Refining a minibinder against a Roseobacteraceae dUTP diphosphatase

The target was dUTP diphosphatase from Roseobacteraceae, an enzyme that hydrolyses dUTP and so helps keep uracil out of DNA.

Target sequence: MKSVDVKVTNPRLFELGGLPKRATDGSAGYDVAACIERQVMMFPGQTHTFELGFSVAIKDPRWGLFFLPRSGLGINAGIILSNSIGLIDSDYRGGLKLSLWNRNPAGNEPFTIGPGDRVGQMLFLPIGLPALNLVEEFEDETARGTGGLGSTGIGRLTV

The starting design was a helical, acid-rich minibinder of 65 residues that had no reliably predicted position on the target.

Starting sequence: PTPEDYEEAQIYFENAFEEKYKEEHGDYDPDDLYDDEFSEENEDLYQEIMEEAKEYLKELVEENQ

Here is the predicted structure of the unmutated complex.
């Protein structure tokens, strides 16, 4: 994917830093900012939805737009995405929004998000769209087999 | 502010939001406060009550000095 069309949904975006940017040439994601008029204070346990001031036209169903937490905000301030990861379908044309959750326990100071604060990041990923073939058994065997979560040694070993 | 001051300010916010919402709309489900669509439709009320809660917190801190 060489480019994506972007439409401004809130002209205040131009006052608040403009279109999303990667922080460095090596950054995997684009920083997104809260496109809001006034600061928002969030008590522990509260969620709040922030518009980002733009929409996108992906146009190719083999690509998706993903929203991720901003690591410093999540790790240091306890502000994460309410839905863990945002997935935007290739045919969505609405204004983009980010829902944040203050996961801190009760009695902690509320967190304040101001206009133009970077509240998350986004990236574009190629996605697979395979047909799903229902089977009763798999035809092959692998070294992993059915060994998923904690497949190593929860058994009867004692020492 | 103390953890108790923050908890009291949050309780103030929740009660004041419910009271004002019921006054304007007649009915209120507390779980709606955390629904994204509801929050977007009531952003002005949210901001108004949050400013009141912020002032209430300041009063709590000043009274404890």
């Amino acid at each position: 994917m060489k480019s994506v069309d972007v439409k401004v949904t809130n002209p205040r975006l131009f006052e608040l830093g403009g279109l999303p940017k990667r922080a460095t040439d090596g950054s995997a994601g684009y920083d997104v900012a809260a496109c809001i008029e006034r600061q928002v204070m969030m008590f522990p346990g509260q969620t709040h939805t922030f518009e980002l001031g733009f929409s996108v036209a992906i146009k190719d169903p083999r690509w998706g737009l993903f929203f991720l937490p901003r690591s410093g905000l999540g790790i240091n301030a306890g502000i994460i995405l309410s839905n863990s990861i945002g997935l935007i379908d290739s045919d969505y044309r609405g204004g983009l929004k980010l829902s944040l959750w203050n996961r801190n326990p009760a009695g902690n100071e509320p967190f304040t998000i101001g206009p133009g604060d970077r509240v998350g990041q986004m990236l574009f990923l190629p996605i697979g769209l395979p047909a799903l073939n229902l089977v009763e058994e798999f035809e092959d065997e692998t070294a992993r087999g059915t060994g998923g979560l904690g497949s190593t040694g929860i058994g009867r070993l004692t020492v | 502010p103390t953890p108790e001051d923050y908890e009291e300010a949050q309780i103030y916010f929740e009660n004041a939001f419910e009271e004002k919402y019921k006054e304007e709309h007649g009915d209120y489900d507390p779980d709606d406060l955390y629904d994204d669509e509801f929050s977007e439709e009531n952003e002005d009320l949210y901001q108004e009550i949050m400013e009141e809660a912020k002032e209430y917190l300041k009063e709590l801190v000043e009274e404890n000095q």

All structures and outcomes here came from computer prediction, and none was measured in a laboratory. Each mutant was made from the best design so far, called the reference, and compared with it. Replacements always refer to the binder, and the target's residues are identified as such.

1. The mutant carrying A9L, D35N and Y46W ranked worse than the starting design. It enlarged side chains in the first and third helices and removed a negative charge from a loop. Neither design could be placed reliably, so no contacts could explain the decline.

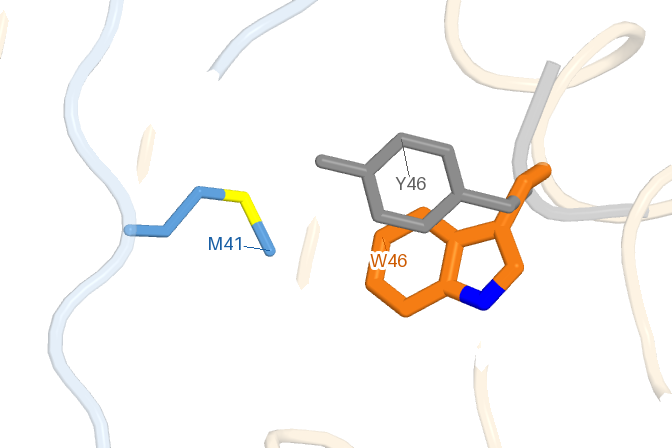
Y46W near target M41, with the old binder laid onto the new pose, the old side chain in gray, the new one in orange and the target in blue. Each close-up shows one of several predicted models, with close polar atoms joined by dashes; only those that persist from model to model count as bonds in the text.

2. Y6F, Q47E and E51I were together predicted to be damaging. The first helix lost a hydroxyl group, while the third gained an acid at one position and lost one at another. The binder still had no clear seat on the target, leaving the cause unknown, and the starting design remained the reference.

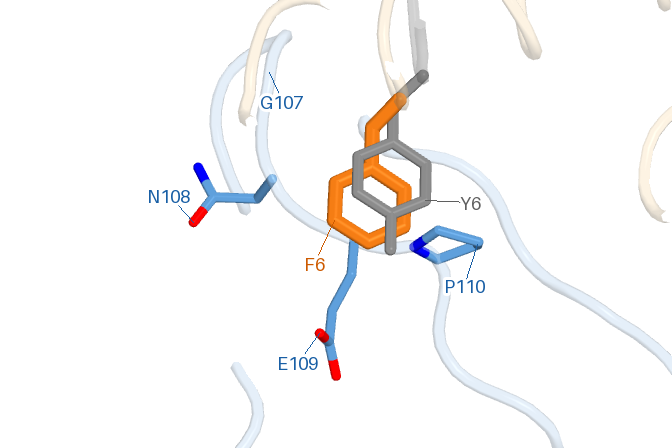
Y6F beside target G107, N108, E109 and P110.

3. With E7V, E40L and M50Q, the design ranked far better and became the reference. It now had a defined pose. In the binder's first helix, V7 rested against target A106. In its third helix, L40 lay across the target's strand residues T49, E51 and K97, while Q50 touched target V40 and M41 and hydrogen-bonded to the backbone of target Q39 and M41. Exchanging two acids for nonpolar side chains plausibly made this face easier to bury, and the amide offered a partner to exposed backbone, but no single replacement could be credited.

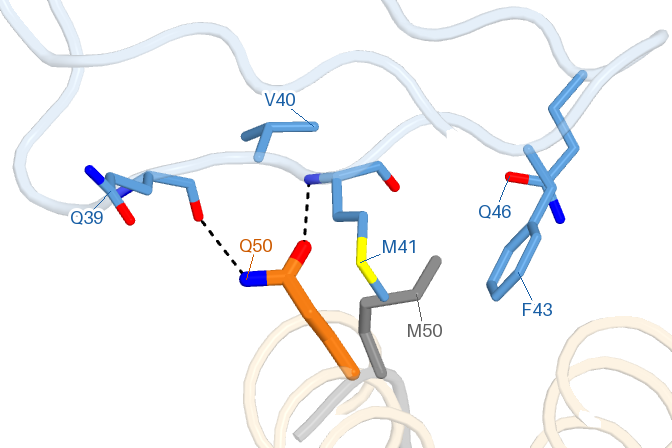
M50Q with target Q39, V40, M41, F43 and Q46.

4. Q10L with Q50F was predicted to be severely damaging. In the reference, binder Q10 lay against target F43 and hydrogen-bonded to the backbone of target P44, so both replaced glutamines had engaged the target's main chain. Leucine and phenylalanine side chains cannot form such bonds, which may be why the mutant no longer docked reliably.

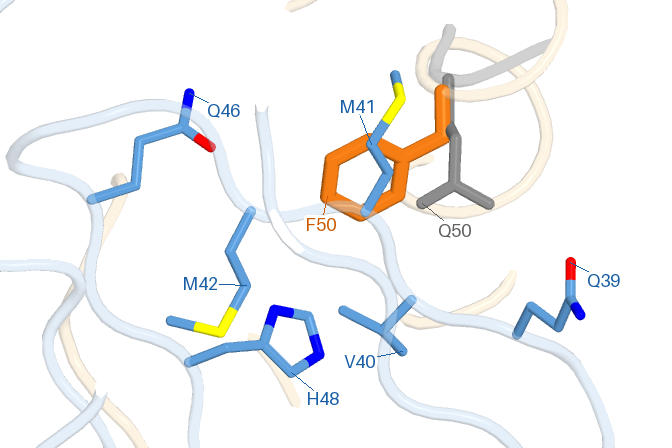
Q50F laid onto the earlier design's pose, near target Q39, V40, M41 and H48.

5. The combination of A9F, S39H and Y46F was predicted to be tolerated, ranking about level with the reference. Binder F9 reached target M41 and P110 in addition to F43. Binder H39 kept contact with target H48 but lost the serine's hydrogen bond to the target T49 backbone. Binder F46 made no lasting contact, whereas the tyrosine had touched target V40 and H48 and bonded to target M41 and Q46. The pose shifted, giving binder D36 a bond to target T49 while breaking others, including those from binder Q10 to target P44 and from binder E37 to target K97. Gains and losses apparently cancelled, and the mutant was not kept.

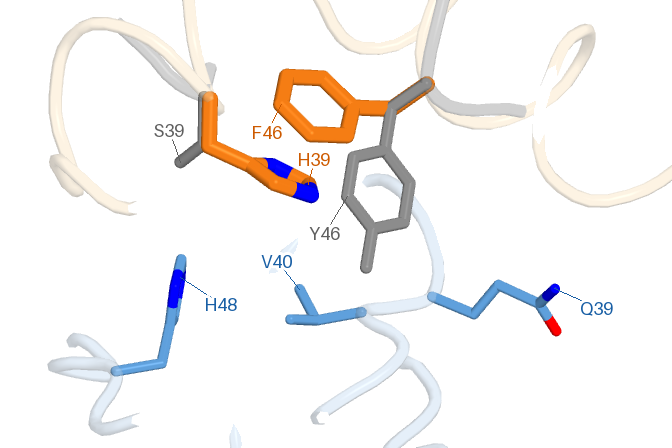
Y46F and S39H near target Q39, V40 and H48, with the old binder laid onto the new pose.

6. Introducing Q10E, D44N and K54R made the design rank far worse. Binder D44 had formed a salt bridge with target R38, which asparagine cannot do, and binder K54 had touched target M41. At position 10, a charged glutamate could not donate a hydrogen bond to the target backbone as glutamine can. The mutant had no dependable pose, so these possible causes could not be separated.

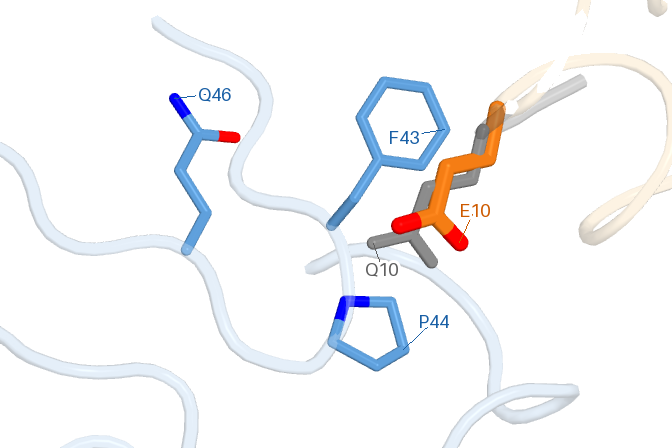
Q10E beside target F43, P44 and Q46.

7. E48D and E59K left the ranking essentially unchanged. In the third helix, binder D48 formed a salt bridge with target R38, where the longer glutamate had made no regular contact. Position 59 had no steady partner with either charge. The added bridge brought no evident net benefit in this pairing, and the reference stayed as it was.

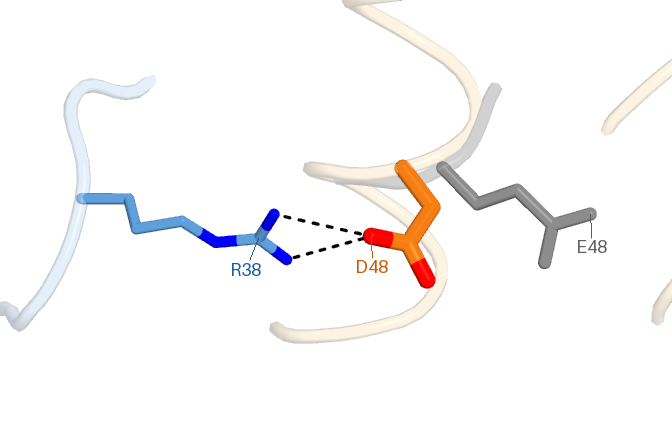
E48D beside target R38.

8. The pair D36P and Q50S was predicted to be strongly advantageous, and both replacements were carried forward. In the loop before the third helix, binder D36 had only grazed target T49, whereas P36 hydrogen-bonded to it through the binder's backbone. Binder S50 retained contact with target V40 and M41 and the bond to the M41 backbone, giving up the one to target Q39. Binder L40 now also reached target F50, although binder V7 and Y46 lost contacts. Proline may have steadied the loop, and the small serine may have allowed a closer fit, but their contributions were not isolated.

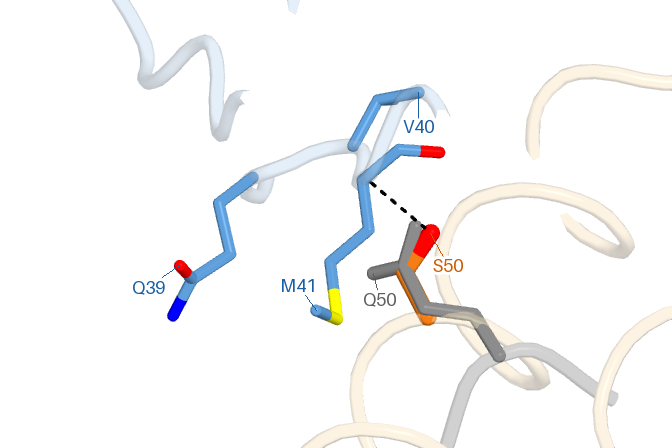
Q50S with target Q39, V40 and M41.

9. A mutant with Q10R and K54E ranked far worse. Binder R10 still lay against target F43 but lacked the hydrogen bond to the target P44 backbone. Binder E54 bonded to target Q39 and leaned on target M41, both of which the lysine had scarcely reached. Since position 54 gained contacts, the long, charged arginine was the likelier cause.

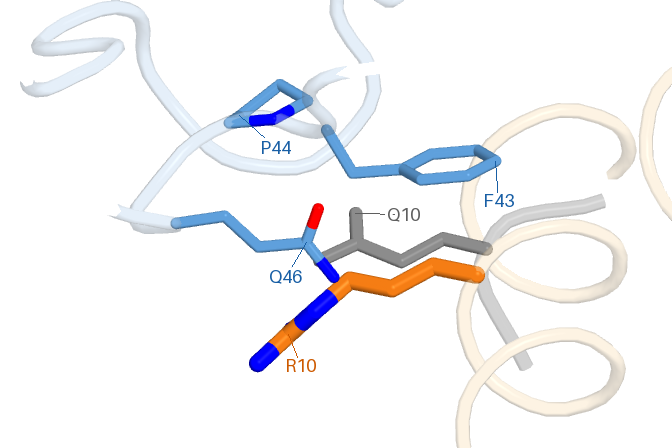
Q10R beside target F43, P44 and Q46.

10. E37A combined with Y46R was predicted to be highly damaging. Alanine removed the salt bridge between binder E37 and target K97. Binder R46 kept the tyrosine's contact with target H48, added one with target V40, and hydrogen-bonded to target Q46 and the backbone of target M41 and T47. Elsewhere, binder Q47 lost a bond to target R38. The new contacts may not have repaid those losses or the cost of partly burying a positive charge.

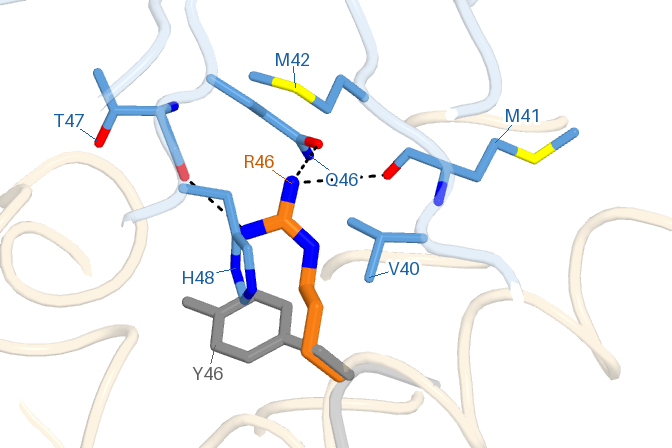
Y46R among target V40, M41, Q46, T47 and H48.

11. The design ranked far worse with Q10L and S39Y. Binder S39 had nestled against target H48 and bonded to the target T49 backbone, an arrangement that probably left little room for tyrosine. The mutant could not be placed with confidence. Because Q10L had also accompanied a lost pose in mutant 4, the blame could not be put on tyrosine alone.

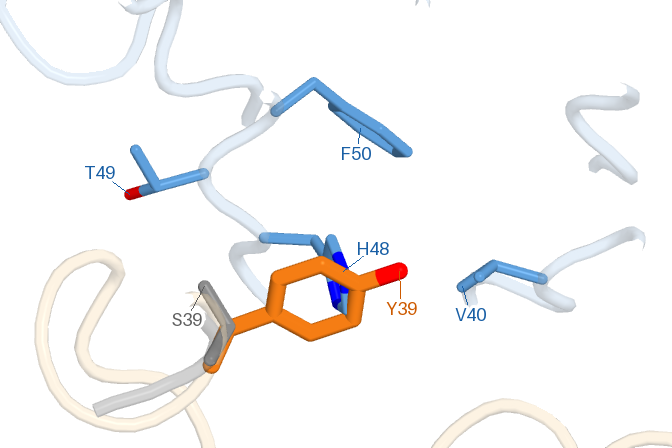
S39Y laid onto the earlier design's pose, near target V40, H48, T49 and F50.

12. F13Y and E14Q, neighbours in the first helix, were predicted to be very damaging. Binder Y13 kept the phenylalanine's contact with target F43 and added a hydrogen bond to target Q46. Binder Q14 lost the glutamate's faint contact with that same residue, and the salt bridge from binder E51 to target R38 disappeared. The local contacts did not readily explain so large a drop.

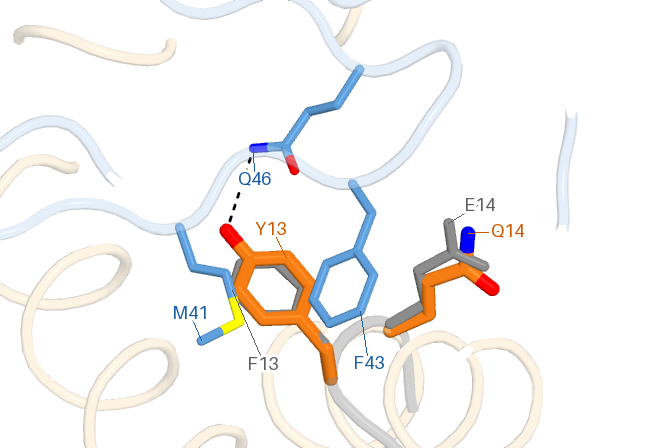
F13Y and E14Q with target M41, F43 and Q46.

13. Pairing E48D with K54E gave a mutant that ranked better and became the reference. Binder D48 turned a glancing contact with target R38 into a salt bridge, while E54, like the lysine, only brushed target Q39 and M41. Hydrogen bonds also appeared from binder E14 to target Q46 and from binder Q47 to the target R38 backbone. Closer engagement of R38 was a plausible reason, although the same bridge had brought no net gain in mutant 7. The result also strengthened the case against Q10R in mutant 9.

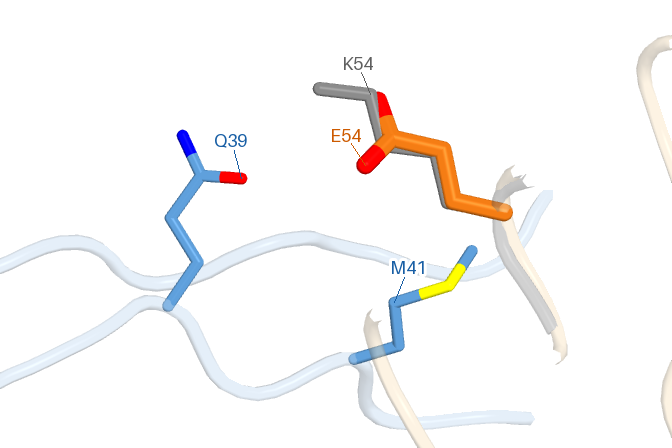
K54E near target Q39 and M41.

14. V7Y, Y46S and Q47S together ranked far worse. Binder Y7 reached target A106, but S46 only skimmed target H48, on which the tyrosine had rested. Binder S47 still touched target R38 but exchanged glutamine's bonds to its side chain and backbone for a bond to the target Q39 backbone. Binder D44 also lost its backbone bond to target R38. The serines were probably too short to stand in for the residues they replaced.

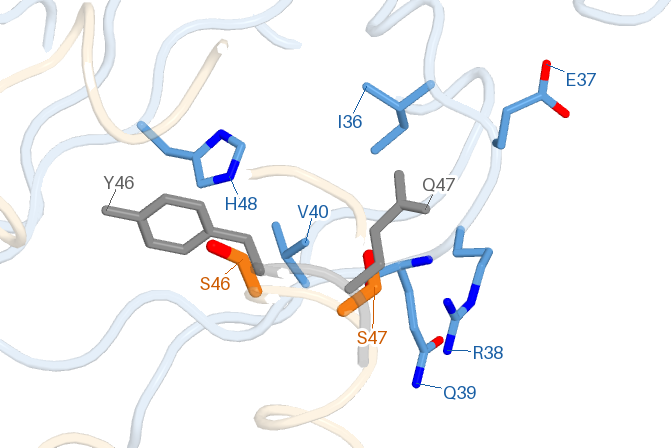
Q47S and Y46S with target R38, Q39, V40 and H48.

15. The replacements Y6S and F13L were predicted to be severely damaging. Binder Y6 had stretched along the target loop from G107 to P110, of which serine reached only G107. Binder L13 still touched target F43, although binder A53 no longer did. Binder P1 and L57 picked up contacts with the loop, but these apparently could not make up for the missing aromatic rings.

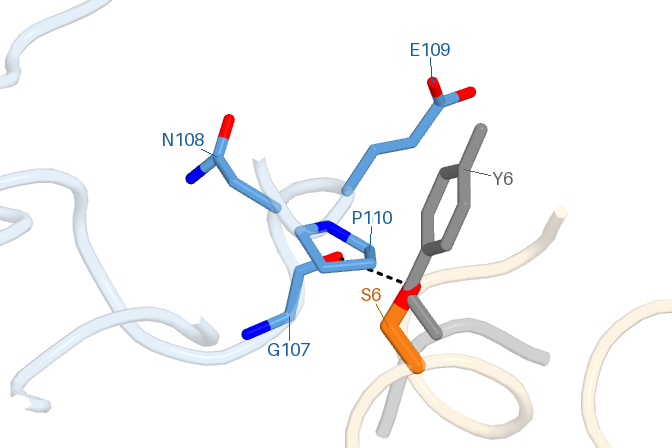
Y6S beside target G107, N108, E109 and P110.

16. With E14R and D48Q, the ranking was far worse. Binder R14 lost the hydrogen bond to target Q46 and found no steady partner, while the neutral Q48 hardly met target R38, where aspartate had formed a salt bridge. Either loss could have mattered.

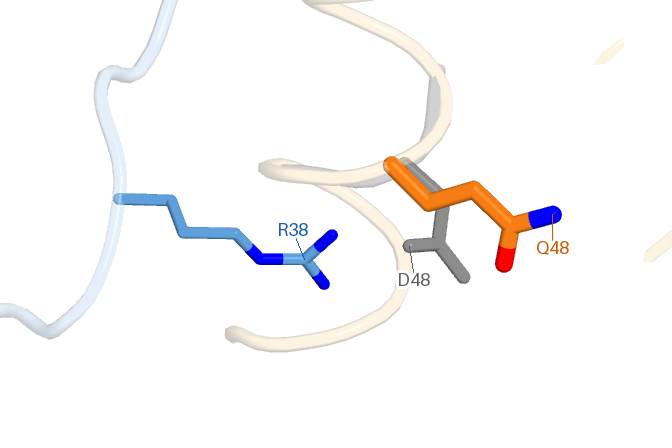
D48Q beside target R38.

17. P3L plus S39V was predicted to be strongly damaging. Binder P3 had rested on target G107, and binder S39 had bonded to the target T49 backbone, but the mutant had no reliable pose. Valine is branched and lacks a hydroxyl, so it may have fitted poorly. However, histidine had been tolerated there in the shifted pose of mutant 5, and P3L could also have been responsible.

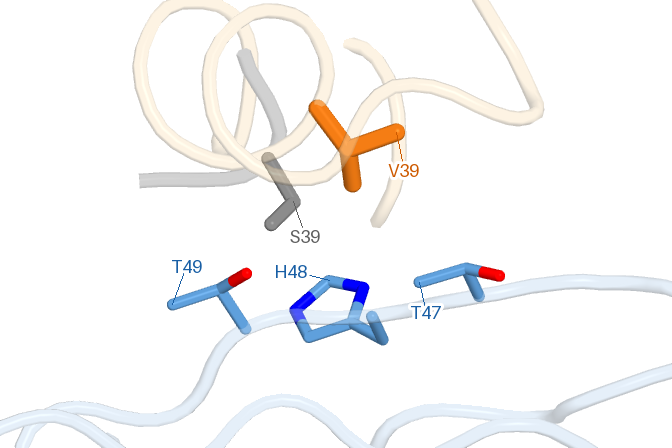
S39V with target T47, H48 and T49.

18. The mutant bearing E37R and D48M ranked far worse. Binder R37 lost the salt bridge to target K97, which would be expected to repel it, and M48 lost the bridge to target R38. Binder L40 also slipped away from target F50 and E51. Together with mutants 10 and 16, this suggested that the target's basic residues favored acidic partners in this pose.

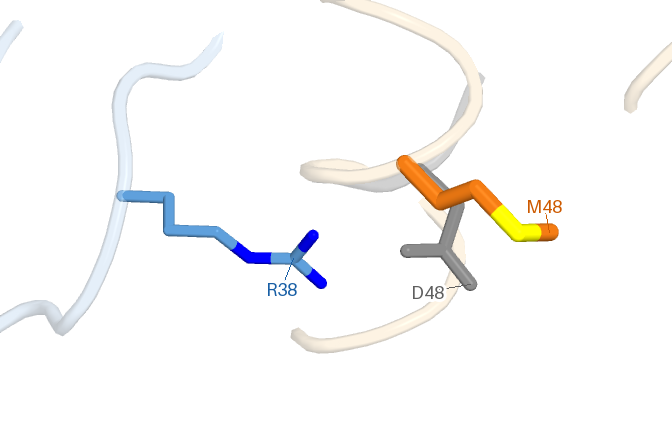
D48M beside target R38.

The best design overall was mutant 13, which ranked far better than the start and had a confidently predicted interface. It carried E7V, D36P, E40L, E48D, M50S (by way of glutamine) and K54E.

Final sequence: PTPEDYVEAQIYFENAFEEKYKEEHGDYDPDDLYDPEFSLENEDLYQDISEEAEEYLKELVEENQ

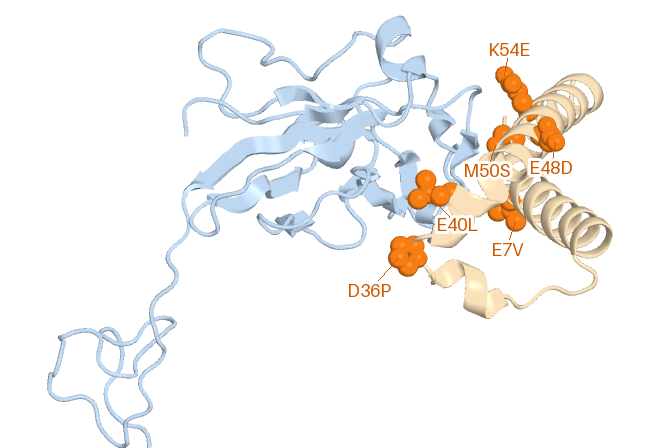
The final complex, with the target in pale blue, the binder in pale orange and the side chains that differ from the start as orange spheres.

The predictions favored a binder that combined nonpolar packing with hydrogen bonds to the target's backbone. On the first helix, this meant aromatic Y6 along the target's G107 to P110 loop, A9 and F13 against target F43, and glutamine at position 10 to reach the target P44 backbone. Around the start of the third helix, it meant P36 and a small, polar S39 bonding to target T49, with nonpolar L40 covering the adjoining strand surface. Further along, binder Y46 met target H48, the long amide of Q47 held target R38, and a compact S50 fitted against target V40 and M41. Acids completed the interface, with binder E37 facing target K97 and binder D48 and E51 facing target R38.

The predictions disfavored mutants that replaced binder Q10, cut Y6, Y46 or Q47 down to serine, put valine or tyrosine at position 39 or phenylalanine at position 50, or removed the acids at positions 14, 37 and 48. Because replacements always came in groups, these preferences remained inferences, and extra contacts alone did not ensure a better ranking.